# Side-chain swaps in a minibinder against bacterial initiation factor IF-1

The chosen site on bacterial translation initiation factor IF-1 mixes arginines and aspartates with small nonpolar residues and an aromatic loop. A binder must cover this surface closely while providing for the polar groups it takes away from water. Here, swaps in a 91-residue helical minibinder were tried in turn, each trial against the working design, the best obtained so far. All structures and changes in binding were predicted computationally, and none was measured.

Target sequence: MNAEARRVTRATGQIVAPLPNALYRVALDDGHEIVAHVSADVRMQSIRLLPGARVRVDLSPYDLTRGRIVGLRSAQER

Starting binder: SPTRELLIFLLSGFFSPEETKEILEDLSEEERKRIIELEDDFFLIPTALEHIGKPPEERIEIVKKFASMSGEEIEKLREELEKELEERRRQ

This is the structural model for those sequences.
């Protein structure tokens, strides 16, 4: 079955705080807060996710309050 | 092993340390790699199971099966979960 391709909604936001079990609270640019884990690629890059860091996230279509951090957005990188 | 460490990290978002060990004990290196390759499904399906409210032991068993599931089986599972989510939204 071809679900609506990319069942995942892409968003950006900022790390608010770390949470237990390697999760993070993220404030999305539209004002919502979510809980996110880290993707395999981000984990393998040993990226530090400090409060205030800007991130790209994928949101689960099954629970829009849950996401996956897929990368950083550095202010320097534009 | 790097594959084992990565899988432990990915599971920690959904499972306790004890549950993570249980999942890993029955998986070969090849099976671990396969679950990592299915990361999108591993993201989508556990979030659906949690939102539905499935008990931890059921969620563990489904994740263990990922290593042996075909793409068709995964799609059927997703379809079943979507139907259950739709049913719960009506309640």
């Amino acid at each position: 079955m071809n679900a609506e391709a990319r069942r995942v909604t892409r968003a950006t936001g900022q790390i608010v705080a770390p949470l237990p079990n390697a999760l993070y609270r993220v404030a999305l640019d539209d004002g919502h807060e979510i809980v996110a884990h880290v993707s395999a690629d981000v984990r393998m890059q040993s990226i530090r996710l400090l409060p205030g860091a800007r991130v790209r996230v994928d949101l689960s279509p099954y629970d829009l309050t849950r996401g996956r951090i897929v990368g950083l957005r550095s202010a320097q990188e534009r | 092993s790097p594959t084992r460490e990565l899988l432990i990290f990915l599971l920690s978002g959904f499972f306790s340390p004890e549950e993570t060990k249980e999942i890993l004990e029955d998986l070969s290196e090849e099976e671990r790699k396969r679950i990592i390759e299915l990361e999108d499904d591993f993201f989508l399906i556990p979030t659906a199971l949690e939102h539905i409210g499935k008990p931890p032991e059921e969620r563990i068993e489904i994740v263990k099966k990922f290593a042996s599931m075909s793409g068709e089986e995964i799609e059927k599972l997703r379809e079943e979960l979507e139907k259950e989510l739709e049913e719960r939204r009506r309640q």

In the starting model, binder helix 1 lay against target A40, R43 and M44, and the following loop reached target H37 and R66. Helix 4 crossed the target's strands, while helix 6 flanked target Y62. Every swap below was made in the binder.

## Trial 1: H51R

H51R, in helix 4, increased the predicted affinity. The histidine had rested against target D63, whereas the arginine only grazed target Y62 and D63. A positive charge near an aspartate is plausible chemistry, but no salt bridge appeared, and the contacts did not explain the gain. R51 entered the working design.

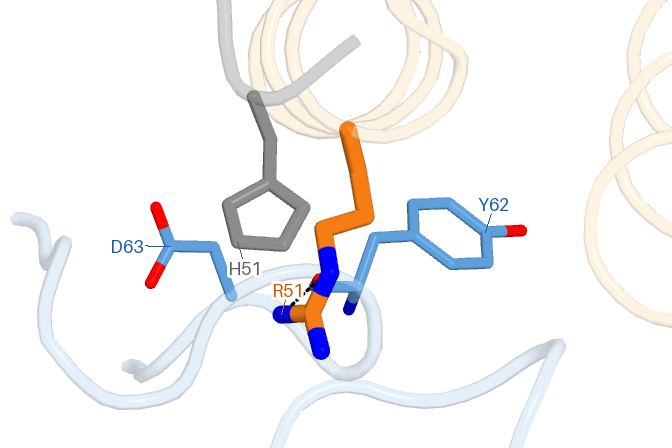
H51R beside target Y62 and D63, with the old side chain in gray, the new one in orange and target residues in blue. Dashes in these pictures mark polar contacts in a single prediction; the text counts only contacts that most of the models share.

## Trial 2: G13I and E75Y

Predicted affinity decreased with G13I, in the loop after helix 1, and E75Y, in helix 6. The G13 backbone had hydrogen-bonded to target R66, and E75 had formed a salt bridge with target R6. The variant could not be placed reliably on the target. Crowding at the loop or loss of the charge pair could have been responsible, and neither swap was kept.

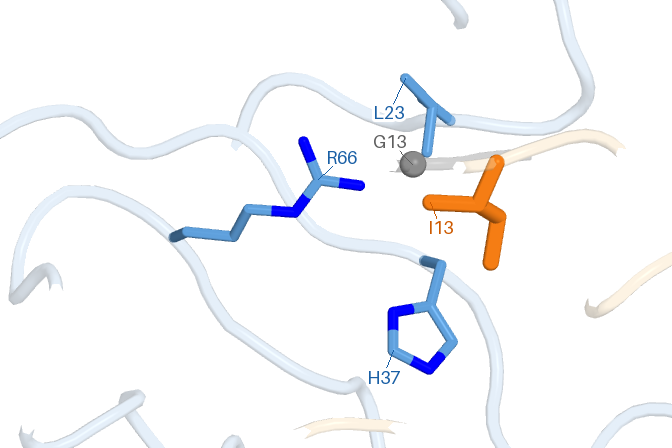
G13I with target L23, H37 and R66.

## Trial 3: I36Y

I36Y, in helix 3, left the predicted affinity essentially unchanged. The isoleucine had made no consistent contact with the target. The tyrosine reached target A40, and binder P17 met target N21, but this added coverage brought no evident benefit. The working design retained I36.

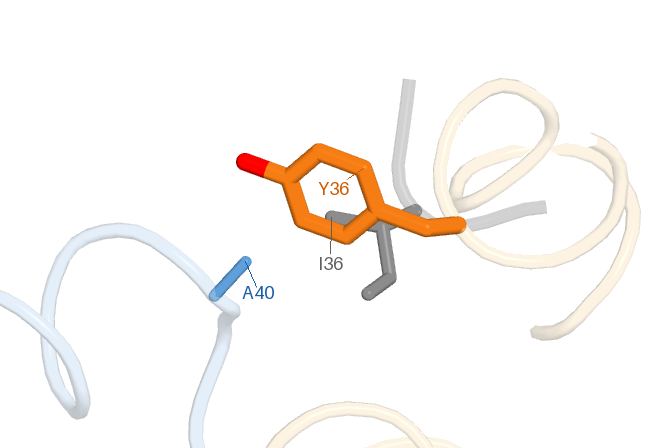
I36Y near target A40.

## Trial 4: E39S and E82A

Combining E39S in helix 4 with E82A in helix 6 sharply decreased the predicted affinity. Binder E39 had lain against target S39 and A40, hydrogen-bonded to the A40 backbone and formed a salt bridge with target R68. Binder E82 had hydrogen-bonded to target Y62. With both side chains shortened and neutralized, no dependable binding arrangement emerged. Their separate effects were unresolved, and both glutamates stayed.

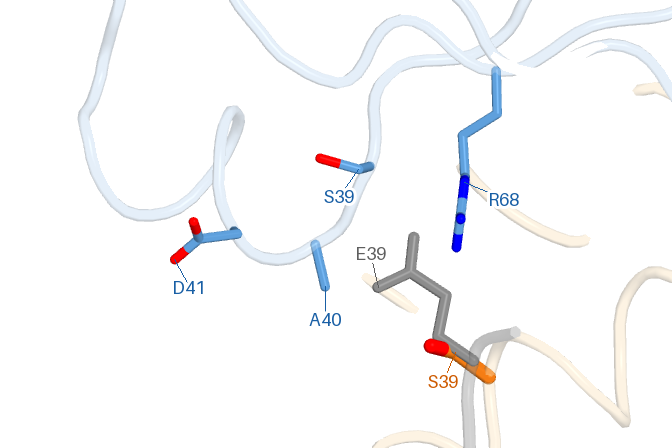
E39S, with the variant laid onto the earlier pose, near target S39, A40, D41 and R68.

## Trial 5: L10T

An increase in predicted affinity followed L10T, in helix 1. The leucine had brushed target V38 and A40, and the threonine made similarly slight contact with target H37 and A40. More changed nearby: the backbones of binder S12 and F15 hydrogen-bonded to target N21, and binder P17 settled against it, although binder F14 lost contact with target R66. The smaller side chain may have let this segment seat differently. T10 was carried forward.

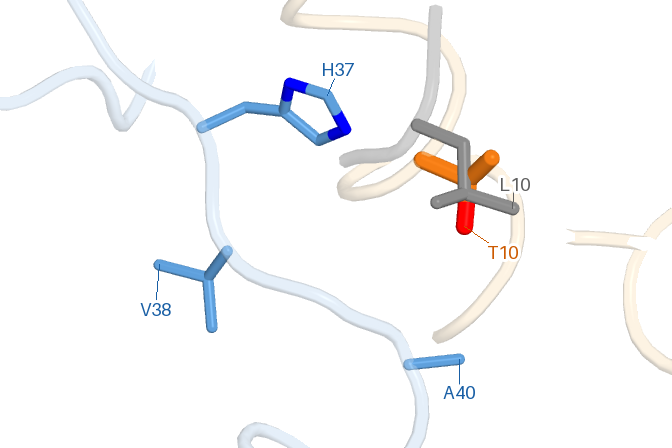
L10T with target H37, V38 and A40.

## Trial 6: I36W and R51L

Predicted affinity fell steeply with I36W in helix 3 and R51L in helix 4. In the working design, I36 now skimmed target A40, and R51 hydrogen-bonded to the backbone of target Y62. Tryptophan added considerable bulk, and leucine's side chain could not donate that hydrogen bond. The variant's placement was too uncertain to reveal which mattered, and the pair was discarded.

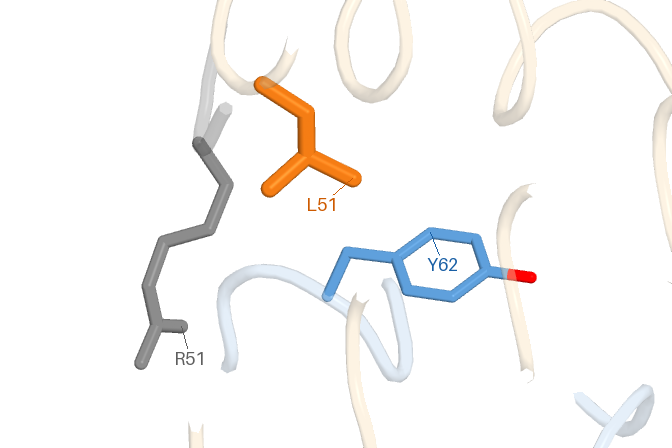
R51L, with the variant laid onto the earlier pose, near target Y62.

## Trial 7: F43L and E82I

F43L in helix 4, together with E82I in helix 6, produced a large decrease in predicted affinity. The F43 ring had nestled among target V8, H37, D58, L59, S60, G67 and R68, while E82 had touched and hydrogen-bonded to target Y62. The swaps removed a broad aromatic face and a hydrogen-bond acceptor at once, and the complex could not be modelled with confidence. Neither was adopted.

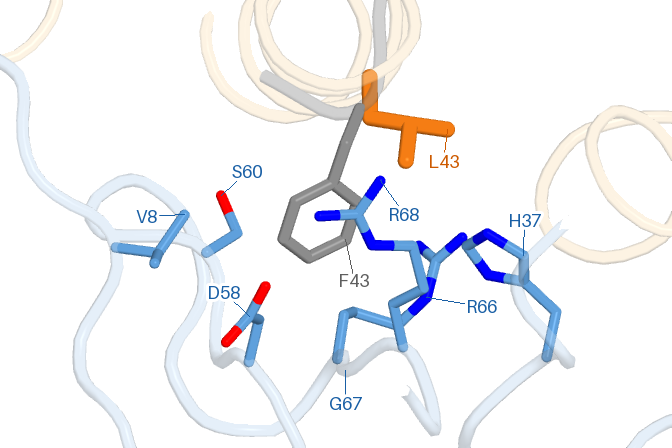
F43L, with the variant laid onto the earlier pose, among target V8, H37, D58, S60, R66, G67 and R68.

## Trial 8: F9Y and E39Q

With F9Y in helix 1 and E39Q in helix 4, the predicted affinity increased. Binder F9 had contacted target A22 and R43, whereas Y9 lay across target A40, R43 and M44. Binder Q39 only grazed target A40 and R68, giving up the glutamate's hydrogen bonds and its salt bridge with R68.

Elsewhere, binder F14, L44 and R51 gained contact with target R66, S60 and D63, respectively. Binder L6 left target R43 and M44, and binder S12 lost its bond to target N21. The salt bridge was apparently dispensable in this setting, but the gain could not be assigned to either swap. Both joined the working design.

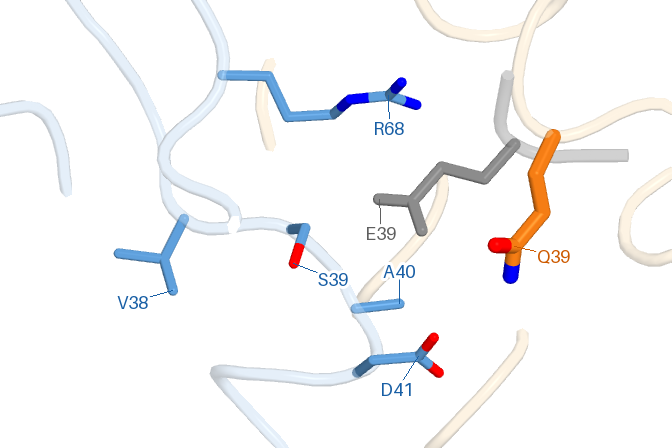
E39Q with target V38, S39, A40, D41 and R68.

## Trial 9: E82K

The charge reversal E82K, in helix 6, greatly decreased the predicted affinity. The glutamate had contacted target M1, R6 and Y62, forming a salt bridge with R6 and a hydrogen bond with Y62. Lysine merely rested against Y62, and binder T47 lost contact with target R66. The likely cost was replacing an acceptor suited to both arginine and tyrosine with a positive charge that R6 would repel. E82 remained.

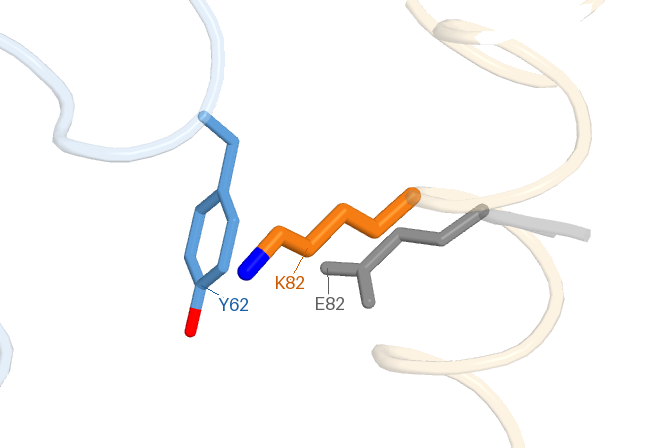
E82K beside target Y62, with the old binder laid onto the new pose.

## Trial 10: T47N

Predicted affinity dropped markedly with T47N, in helix 4. Threonine had hydrogen-bonded to target S60 while fitting against S60 and target R66. Asparagine preserved the hydrogen bond but lost the close fit, and binder F14 separated from target H37. This suggested that threonine's branched shape and methyl group mattered alongside its polarity. The swap was rejected.

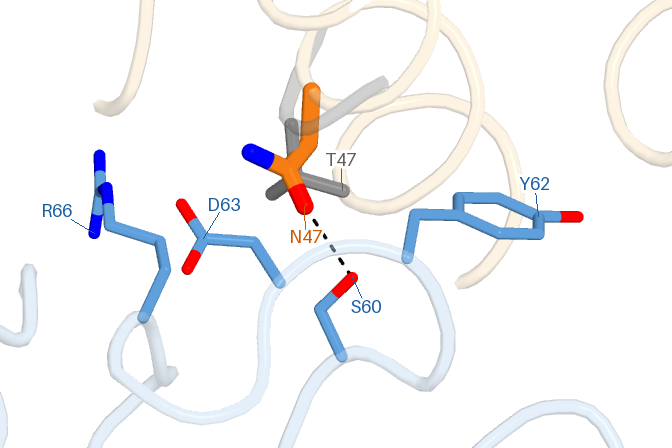
T47N with target S60, Y62, D63 and R66.

## Trial 11: F43Y

F43Y, in helix 4, caused a large decrease in predicted affinity. Tyrosine kept the phenylalanine's contacts with target H37, S60 and R68 but lost those with V8, D58, L59 and G67. Binder Y9 also left target A40 and M44, and binder T47 left target R66. New interactions, including a salt bridge between binder E50 and target R66, did not compensate. The added hydroxyl probably kept the ring from seating fully, and F43 was retained.

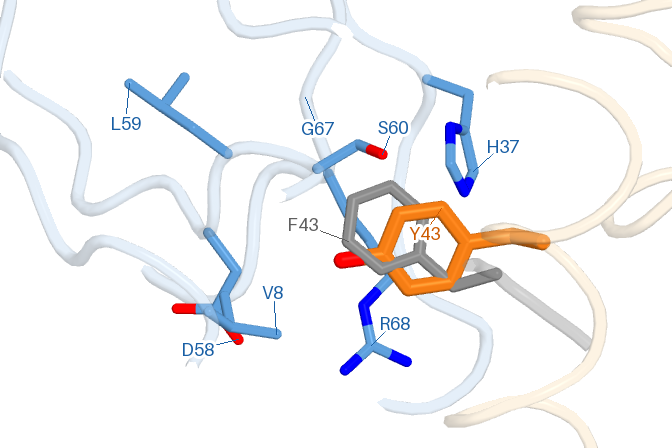
F43Y among target V8, H37, D58, L59, S60, G67 and R68.

## Trial 12: G13H

The loop swap G13H decreased the predicted affinity severely. Glycine's backbone had hydrogen-bonded to target R66, whereas the histidine variant found no reliable placement. Glycine takes little room and permits backbone angles that other residues disfavor. Either property could explain this result and would also fit the earlier loss with the pair containing G13I. The working design kept its glycine.

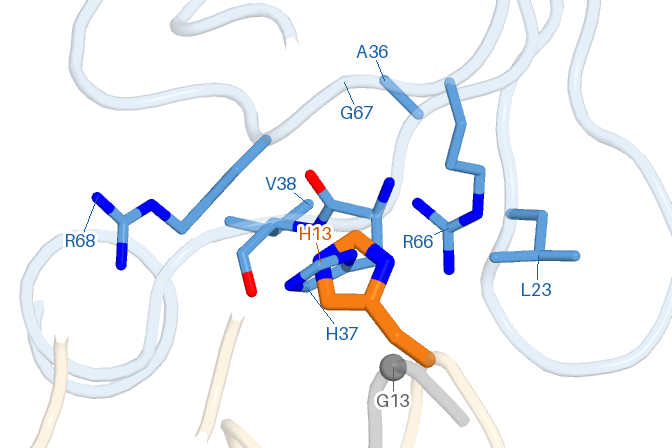
G13H, with the variant laid onto the earlier pose, near target L23, A36, H37, V38, R66, G67 and R68.

## Trial 13: R78H

Predicted affinity rose with R78H, in helix 6. The arginine had made only glancing contact with target Y62. Histidine lay against both target R6 and Y62 and hydrogen-bonded to the tyrosine. A compact, largely neutral ring probably suited this spot by offering a polar partner without placing another positive charge near R6. H78 became part of the working design.

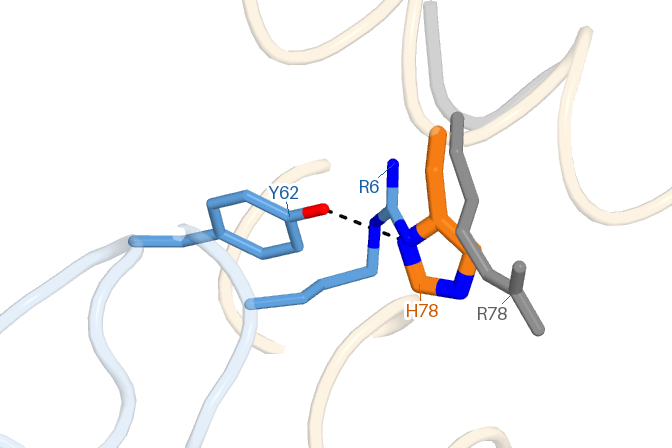
R78H with target R6 and Y62.

## Trial 14: F14H

F14H, in the loop after helix 1, decreased the predicted affinity. Phenylalanine had contacted target H37 and R66, but histidine reached only H37. Binder T47 also lost contact with R66, although binder E50 gained a salt bridge to it. The larger, less polar ring seemed the better surface for the arginine to lie against, and F14 stayed.

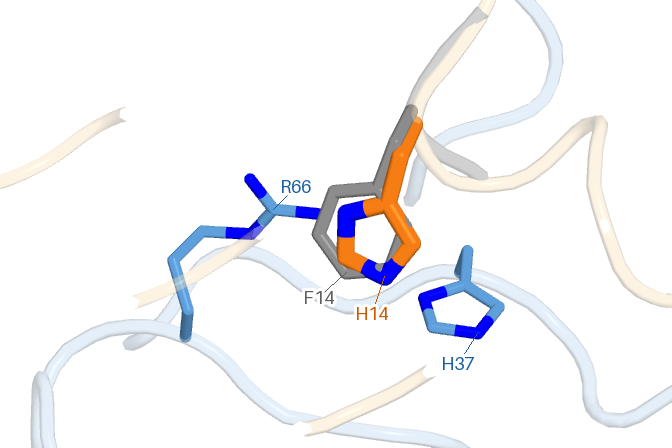
F14H with target H37 and R66.

## Trial 15: R51A

R51A, in helix 4, made little difference to the predicted affinity. Arginine had rested on target D63, while alanine only brushed target Y62 and D63. Binder R89 gained a hydrogen bond to the Y62 backbone, possibly offsetting the loss. Because alanine served about as well, the earlier gain from H51R may have owed more to removing histidine than to adding charge. R51 was left in place.

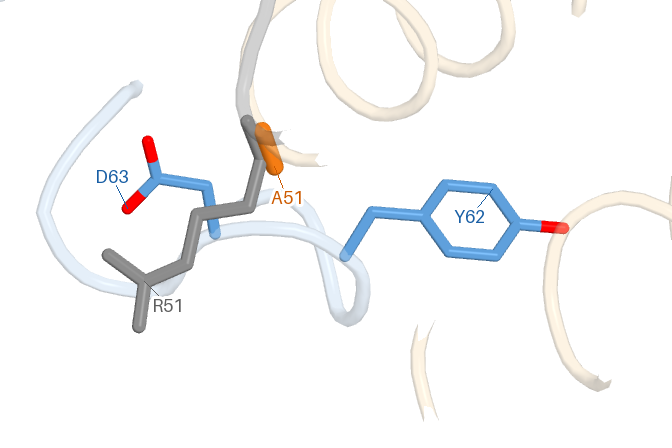
R51A beside target Y62 and D63.

## Trial 16: Y9A

Predicted affinity held roughly steady with Y9A, in helix 1. Alanine maintained the tyrosine's contacts with target A40 and R43, and binder E5 took over the contact with target M44. An aromatic ring therefore appeared unnecessary here, which also cautioned against crediting F9Y for the gain in trial 8. The working design continued with Y9.

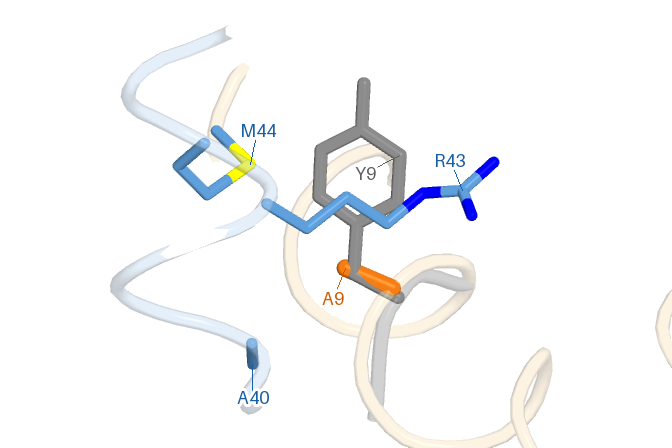
Y9A with target A40, R43 and M44.

## Trial 17: F43L

Made alone, F43L in helix 4 strongly decreased the predicted affinity. Leucine still touched target D58, S60, G67 and R68 but missed V8, H37 and L59. Binder L44 shifted from target S60 to target R6, and binder D40 came close to the like-charged target D58. Together with F43Y, this suggested a pocket matched to a flat, unsubstituted ring, which leucine could not fill. The swap was not kept.

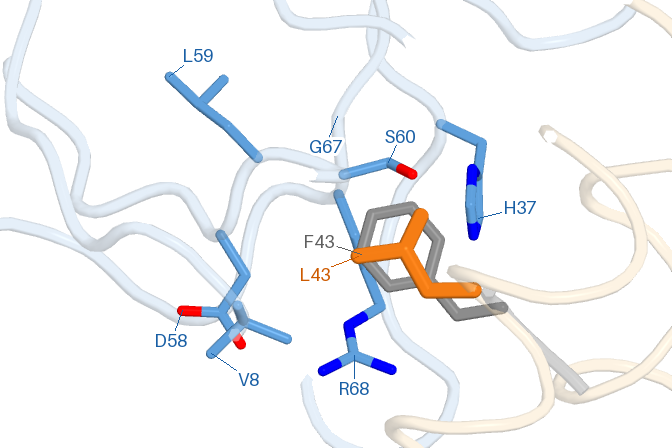
F43L among target V8, H37, D58, L59, S60, G67 and R68.

## The combined design: F9Y, L10T, E39Q, H51R and R78H

The best design overall was the one reached in trial 13. Its predicted affinity was far higher than that of the starting binder, and its interface was modelled with confidence.

Final binder: SPTRELLIYTLSGFFSPEETKEILEDLSEEERKRIIELQDDFFLIPTALERIGKPPEERIEIVKKFASMSGEEIEKLHEELEKELEERRRQ

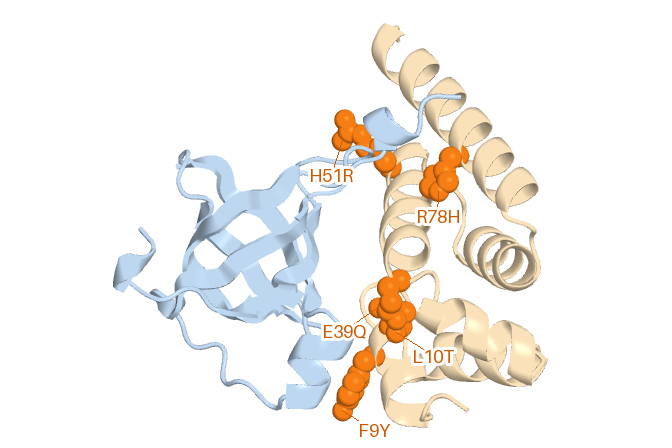
The final complex, with the target in pale blue, the binder in pale orange and side chains that differ from the start as orange spheres.

## What the predictions favored at this site

The predictions favored a central phenylalanine at binder position 43, seated among target V8, H37, D58 to S60, G67 and R68. Around it, they favored threonine at binder position 47 against target S60 and R66, glycine at 13 with its backbone bonded to R66, and phenylalanine at 14 against target H37 and R66.

At target R6 and Y62, the preferred partners were glutamate at binder position 82 and histidine at 78. Salt bridges from binder E75 to target R6 and from binder D40 to target R68 were also present, though neither was tested alone. Threonine was favored over leucine at binder position 10, and glutamine at 39 was accepted in combination with Y9. Binder positions 9 and 51 each tolerated alanine, and tyrosine at 36 added nothing.

The changes to avoid, according to these models, were shrinking or hydroxylating binder F43, putting a bulky residue at G13, replacing T47 with asparagine or F14 with histidine, and placing positive charge at binder positions 78 or 82, beside target R6.